Designing a minibinder against a DUF5615 domain-containing protein

Target, a DUF5615 domain-containing protein from Cyanophyceae: MIRLYLDEDSQDRSLLRALRARNIDAIAVQEPQTEGLIDVEQLRLATKQRRVLYSHNIGDFYQLHTEFIASGEKHSRIALLAQNYSVGEQVRAILEFISNKTAEEMESQLEFLSKYLRS

Starting binder: DEEDEKEIERLLRFLRVLIQQLRKLIEKIRERFREAMRGGEGKNEAAEAIEVITEDDVEELIILLIILYKMFKKFLKKIRQ

Predicted complex (target, then binder):
């Protein structure tokens, strides 16, 4: 099963609680001691832990993904969803993403989860 | 010098990847447009019209254009030095 890493900007307490209530393995690298961890460090940490990085910071992680491809550095996957979705919508998109996942073939891929809300 | 040359090379590789991502998005939109023109069933409502260019496609295109603009500015600054 896919395991998630919620980036610093996406770690809503209600979202984490809702995901965990459904037995989804999700961590948020928070609290004050992750202050100062930049996007590349978060992506590398998620990759080391074999977790898909979930973020609302679409532009920054899209750019980082492009940088990883250009340099040949691999990551475990990035899943993006815009900030304007409710917790219930985010959970539904994440569940649909997890159920449609093909793990090894999706290494170093970037996916917009909004597609799971529109179909 | 050698460091500047490496920096320009990194910028060009990044730009190439970014252009490939843009080409993939455009081709995805073109393919959906071709399907819509062929499909013609008439009962596929406004959802098919939206699927030619979706909100996700617009968002991705805007992001790609912003990143491209930033990289182009960075590249121009490097050359003007």
């Amino acid at each position: 099963m896919i395991r998630l890493y919620l980036d610093e900007d996406s770690q809503d307490r209600s979202l984490l609680r809702a995901l965990r209530a459904r037995n989804i393995d999700a961590i948020a690298v928070q609290e004050p001691q992750t202050e100062g961890l930049i996007d590349v460090e978060q992506l590398r940490l998620a990759t080391k832990q074999r977790r898909v990085l979930y973020s609302h910071n679409i532009g920054d992680f899209y750019q980082l993904h492009t940088e990883f491809i250009a340099s040949g550095e691999k990551h475990s996957r990035i899943a993006l969803l815009a900030q304007n979705y409710s917790v219930g919508e985010q959970v539904r998109a994440i569940l649909e993403f997890i159920s449609n996942k093909t793990a090894e073939e999706m290494e170093s891929q970037l996916e917009f989860l909004s597609k799971y809300l529109r179909s | 010098d050698e460091e500047d040359e490496k920096e320009i090379e990194r910028l060009l590789r990044f730009l190439r990847v970014l252009i490939q991502q843009l080409r993939k998005l455009i081709e995805k939109i073109r393919e959906r447009f071709r399907e819509a023109m062929r499909g013609g069933e008439g009962k596929n409502e406004a959802a098919e019209a939206i699927e030619v260019i979706t909100e996700d496609d617009v968002e991705e295109l805007i992001i790609l254009l912003i990143i491209l603009y930033k990289m182009f500015k960075k590249f121009l600054k490097k050359i003007r030095q």

All structures and outcomes here are model predictions, so experiments might show something different.

1. With phenylalanine in place of Gln21, in the binder's first helix, the variant ranks far worse than the starting design. Gln21 lies against the target's Thr66 and hydrogen-bonds to it. A phenyl ring is bulkier and cannot make that bond, which may explain the loss, but the variant has no reliable docked structure to inspect. The starting design remains the running best.

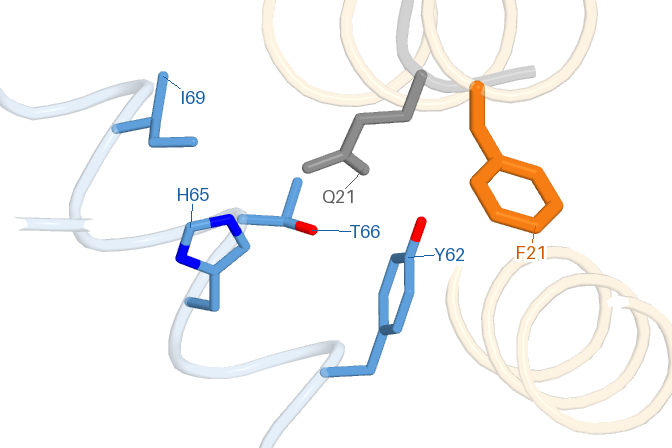
Phenylalanine in place of Gln21, overlaid on the earlier design's pose, with the old side chain gray, the new one orange and target Tyr62, His65, Thr66 and Ile69 blue. Dashes in these pictures mark polar contacts in a single prediction; a bond that most other predictions lack is treated as absent in the text.

2. Phenylalanine in place of Met71, in the binder's third helix, ranks better, and this variant becomes the running best. Neither side chain makes a lasting contact with the target, so the interface offers no explanation. The ring might improve packing within the binder, though that is conjecture.

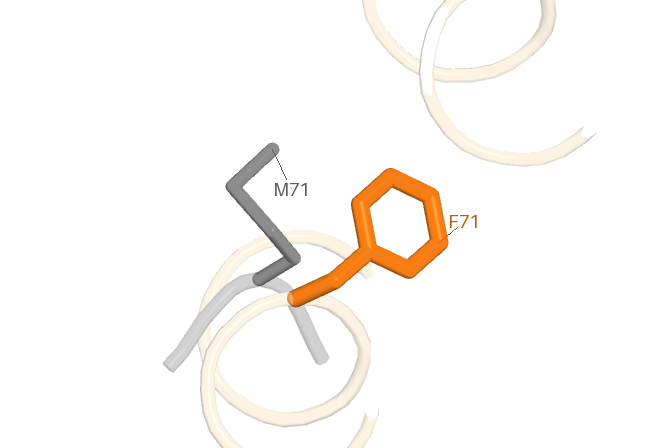
Phenylalanine in place of Met71, with no target residue near enough to draw.

3. Aspartate in place of Glu55, also in the third helix, leaves the ranking about the same and is not kept. Glu55 forms a salt bridge with the target's Arg118. Aspartate has the same charge but is one carbon shorter and makes no consistent target contact, which suggests that this bridge contributes little.

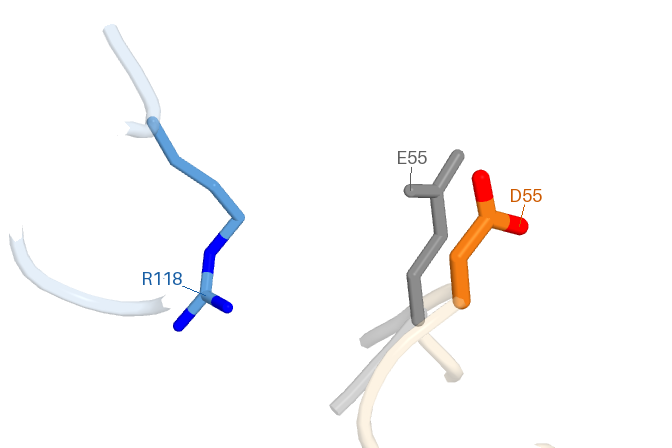
Aspartate in place of Glu55, beside target Arg118.

4. Leucine in place of Phe14, in the first helix, is predicted to bind more weakly and is set aside. Phe14 rests on the target's Gln63, Thr66 and Glu67. Leucine keeps the last two and adds Ala70, but loses Gln63. Elsewhere, binder Lys70 gains a hydrogen bond to target Gln63, while binder Gln21 stops packing against Thr66. A broad, flat ring seems to cover this patch better than a branched chain.

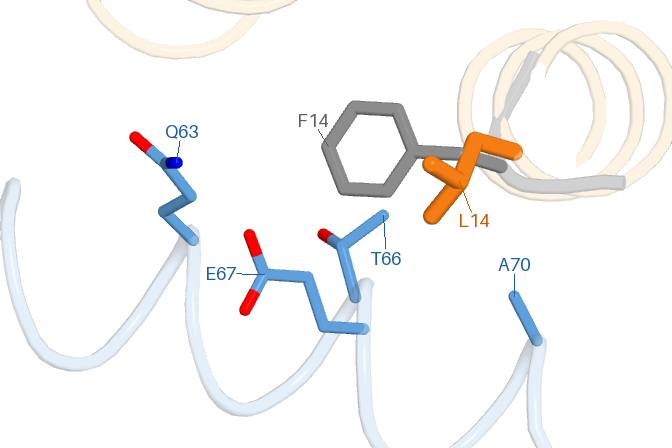
Leucine in place of Phe14, with target Gln63, Thr66, Glu67 and Ala70.

5. Tyrosine in place of Leu64, in the third helix, is predicted to destabilize the complex greatly and is dropped. Leucine sits against the target's Tyr62, whereas the larger tyrosine only grazes it. Binder Glu60 also loses its hydrogen bond and packing with Tyr62, and binder Ile63 leaves target Phe112. The ring is probably too big for this spot and disturbs its neighbors.

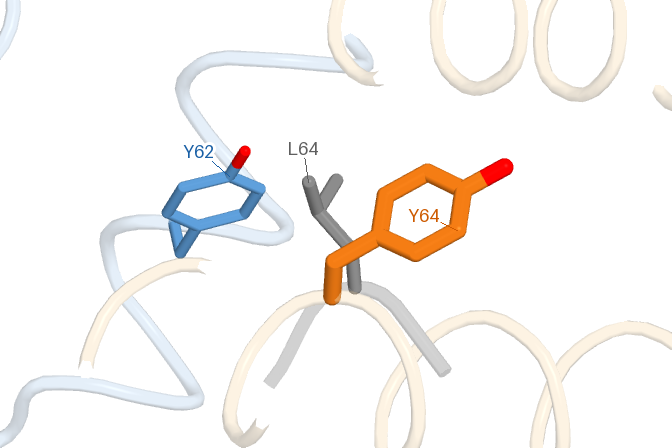
Tyrosine in place of Leu64, near target Tyr62.

6. The variant with aspartate in place of Phe14 ranks far worse and is discarded. The prediction cannot place it on the target with confidence. A small, charged side chain would give up the ring's coverage of target Gln63, Thr66 and Glu67, and might also be repelled by Glu67.

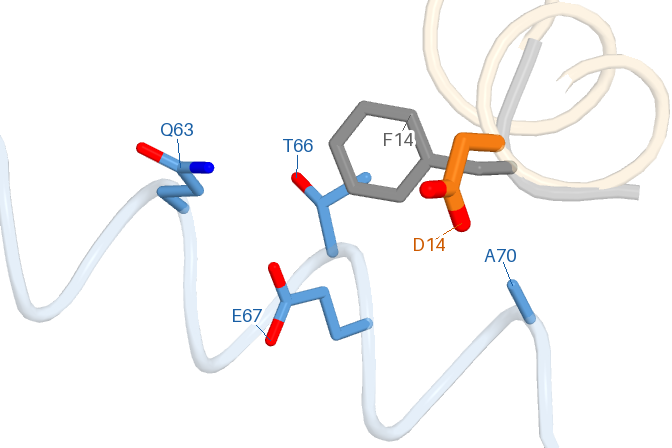
Aspartate in place of Phe14, with target Gln63, Thr66, Glu67 and Ala70.

7. Tyrosine in place of Arg13, in the first helix, is predicted to bind much more weakly, so arginine stays. Arg13 only brushes the target's Ala70, while tyrosine settles against it. However, the neighboring binder Phe14 loses its contact with target Gln63. The added packing may come at the cost of unseating a more valuable residue.

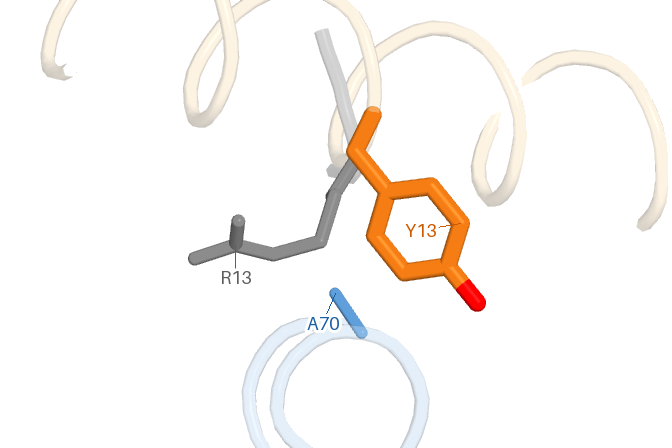
Tyrosine in place of Arg13, beside target Ala70.

8. Leucine in place of Asp56, in the third helix, makes little difference to the ranking and is not adopted. Asp56 lies against the target's Ser114 and Lys115, hydrogen-bonds to Ser114 and the Lys115 backbone, and forms a salt bridge with Arg118. Leucine simply leans on Lys115 and Arg118. Those polar bonds may offer little net gain, since water competes for the same groups.

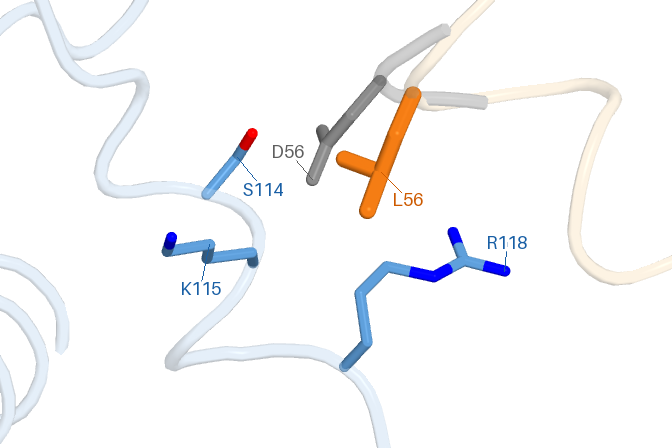
Leucine in place of Asp56, with target Ser114, Lys115 and Arg118.

9. Tyrosine in place of Phe14 ranks worse, and the running best is unchanged. The ring still covers target Thr66 and Glu67 but no longer meets Gln63. The only chemical difference is a hydroxyl, which makes no hydrogen bond to the target and may push the ring out of position.

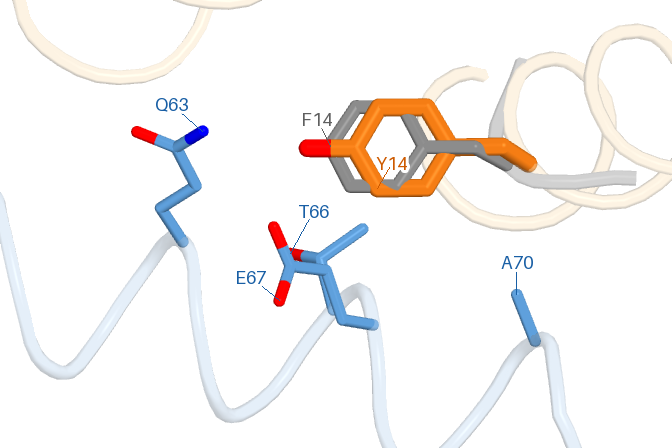
Tyrosine in place of Phe14, with target Gln63, Thr66, Glu67 and Ala70.

10. Isoleucine in place of Leu64 is predicted to stabilize the complex, and it joins Phe71 in the new running best. Both isomers contact the target's Tyr62, while the adjacent binder Ile63 trades target Phe112 for Gly59. Taken with the tyrosine result at position 64, this suggests that a moderately sized aliphatic side chain fits here and that its branching tunes the fit.

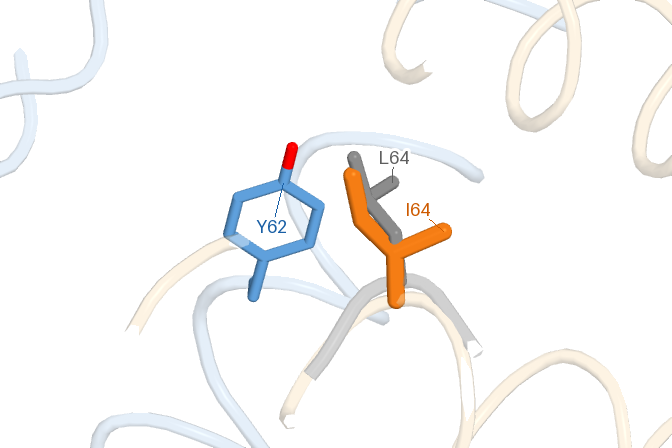
Isoleucine in place of Leu64, beside target Tyr62.

11. Tyrosine in place of Phe14, now in the binder carrying Ile64, ranks far worse and is rejected. It contacts target Thr66, Glu67 and Ala70, again missing Gln63. Binder Gln21 also loses its packing against Thr66, and binder Ile63 parts from target Gly59. The same substitution is unfavorable in both backgrounds, and here the disturbance appears to spread to both contacting helices.

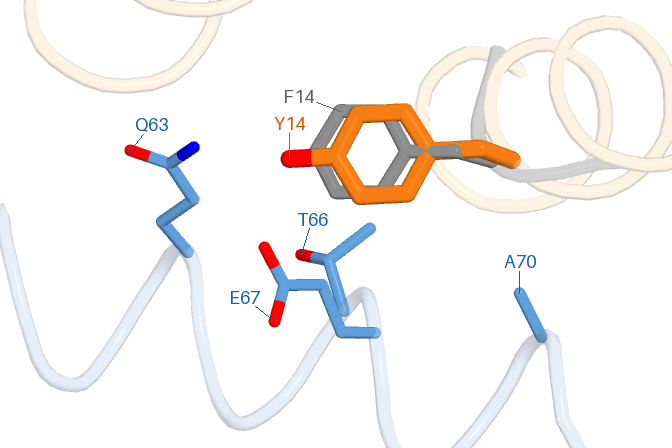
Tyrosine in place of Phe14 in the Ile64 binder, with target Gln63, Thr66, Glu67 and Ala70.

12. With valine in place of Gln21, predicted binding is much weaker, so glutamine is retained. Gln21 touches the target's Tyr62 and Thr66 and hydrogen-bonds to the latter, while valine keeps only Tyr62. Binder Glu59 loses target Phe112, and binder Ile63 shifts from Gly59 to Phe112. Since both a large and a small hydrophobic residue fare poorly, position 21 probably needs glutamine's reach and polar tip.

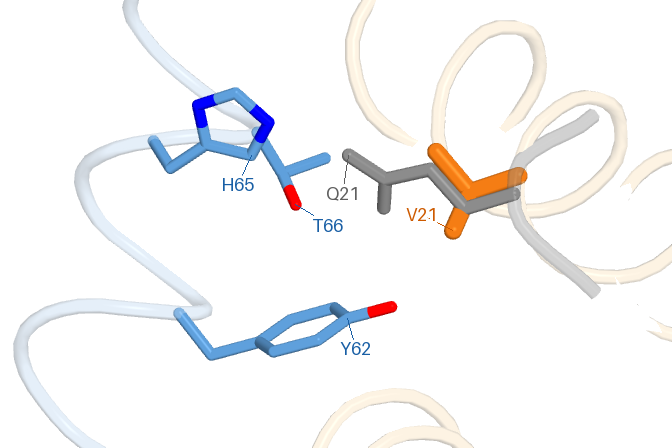
Valine in place of Gln21, with target Tyr62, His65 and Thr66.

13. Valine in place of Ile63, in the third helix, is predicted to bind more tightly and is carried forward as the running best. One carbon smaller, valine keeps the target's Ile58 and Tyr62 but gives up Gly59. New hydrogen bonds link binder Glu55 to target Tyr85 and binder Glu59 to target Ser114. Trimming the side chain may let the helix settle more favorably while preserving hydrophobic contact.

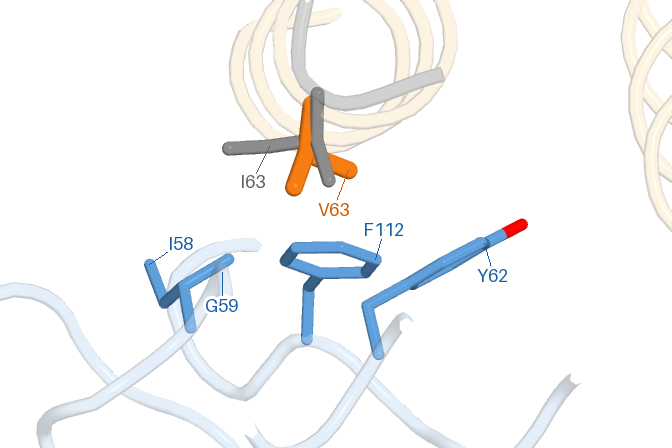
Valine in place of Ile63, with target Ile58, Gly59, Tyr62 and Phe112.

14. Histidine in place of Phe14 ranks worse and is not kept. It hydrogen-bonds to target Thr66 and contacts Thr66, Glu67 and Ala70, but like leucine and tyrosine it misses Gln63. Binder Gln21 loses its own bond to Thr66, and both hydrogen bonds gained with Val63 disappear. Binder Asp56 now bonds to target Ser114 and the Lys115 backbone, and binder Glu59 touches target Ile58, but these gains apparently do not compensate.

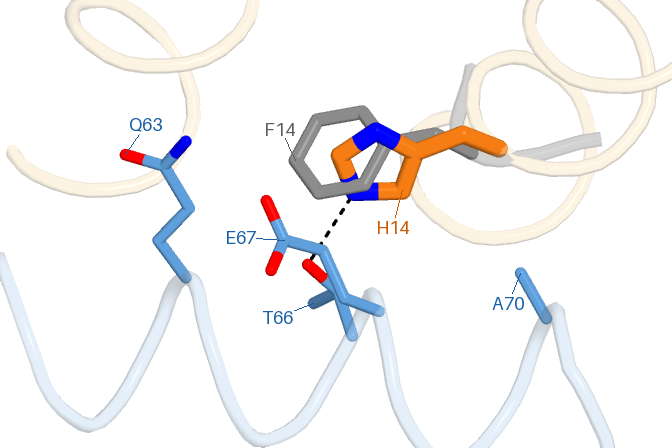
Histidine in place of Phe14, with target Gln63, Thr66, Glu67 and Ala70.

15. Asparagine in place of Val63 is predicted to destabilize the complex sharply, so valine stays. Asparagine touches target Ile58 and Gly59 but loses Tyr62. Binder Glu55 and Glu59 lose their hydrogen bonds to Tyr85 and Ser114, although binder Asp56 picks up Phe112 and Ser114, and Glu59 picks up Ile58. A polar amide likely suits this nonpolar patch less well than either valine or isoleucine.

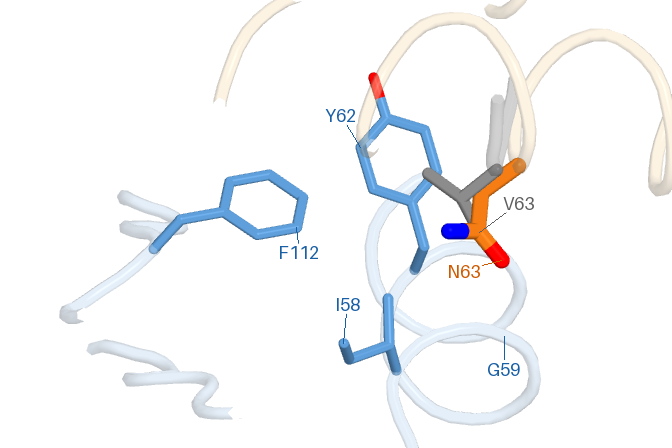
Asparagine in place of Val63, with target Ile58, Gly59, Tyr62 and Phe112.

16. Tyrosine in place of Thr54, in the binder loop before the third helix, ranks about level with the running best and is not adopted. Both side chains rest against the target's Arg118. An aromatic ring can stack with arginine, but the extra surface brings no evident benefit here.

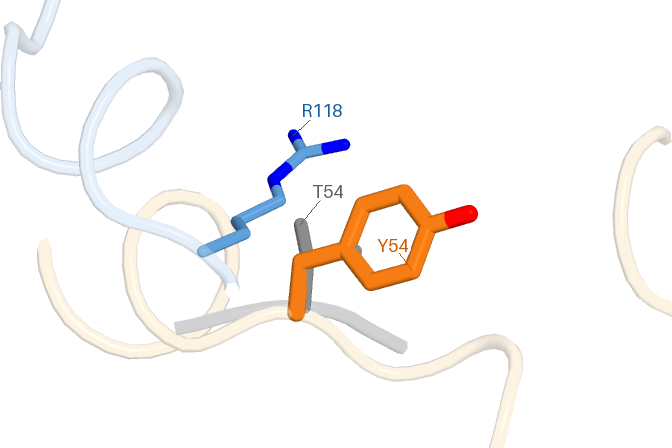
Tyrosine in place of Thr54, beside target Arg118.

The best design overall is variant 13, which carries Val63, Ile64 and Phe71. It ranks far better than the start, and its interface is predicted with confidence.

Final binder: DEEDEKEIERLLRFLRVLIQQLRKLIEKIRERFREAMRGGEGKNEAAEAIEVITEDDVEELIVILIILYKFFKKFLKKIRQ

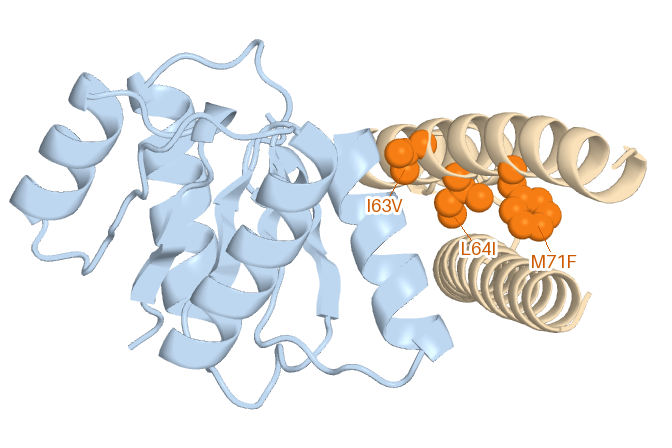
The whole final complex, with the target pale blue, the binder pale orange and the side chains that differ from the start as orange spheres.

The predictions favor a binder that lays two helices against the target's surface from Ile58 to Ala70. On the first helix, they favor phenylalanine at position 14, spanning target Gln63, Thr66 and Glu67, and glutamine at 21, hydrogen-bonded to Thr66. Binder Val17 and Leu18 also contact Thr66, though neither is varied.

On the third helix, they favor compact, branched hydrophobic side chains: valine at 63 against target Ile58 and Tyr62, and isoleucine at 64 against Tyr62. Binder Glu60 and Ile67, also unvaried, complete the contacts around Tyr62. Phenylalanine is preferred at 71 for reasons the contacts do not reveal. Binder positions 54 to 56, near target Arg118, each tolerate the substitution tried.

The predictions argue against replacing Phe14, even with a similar ring, and against hydrophobic residues at 21, a polar one at 63, or tyrosine at 13 or 64. Around Tyr62, they reward small adjustments of hydrophobic shape over added bulk.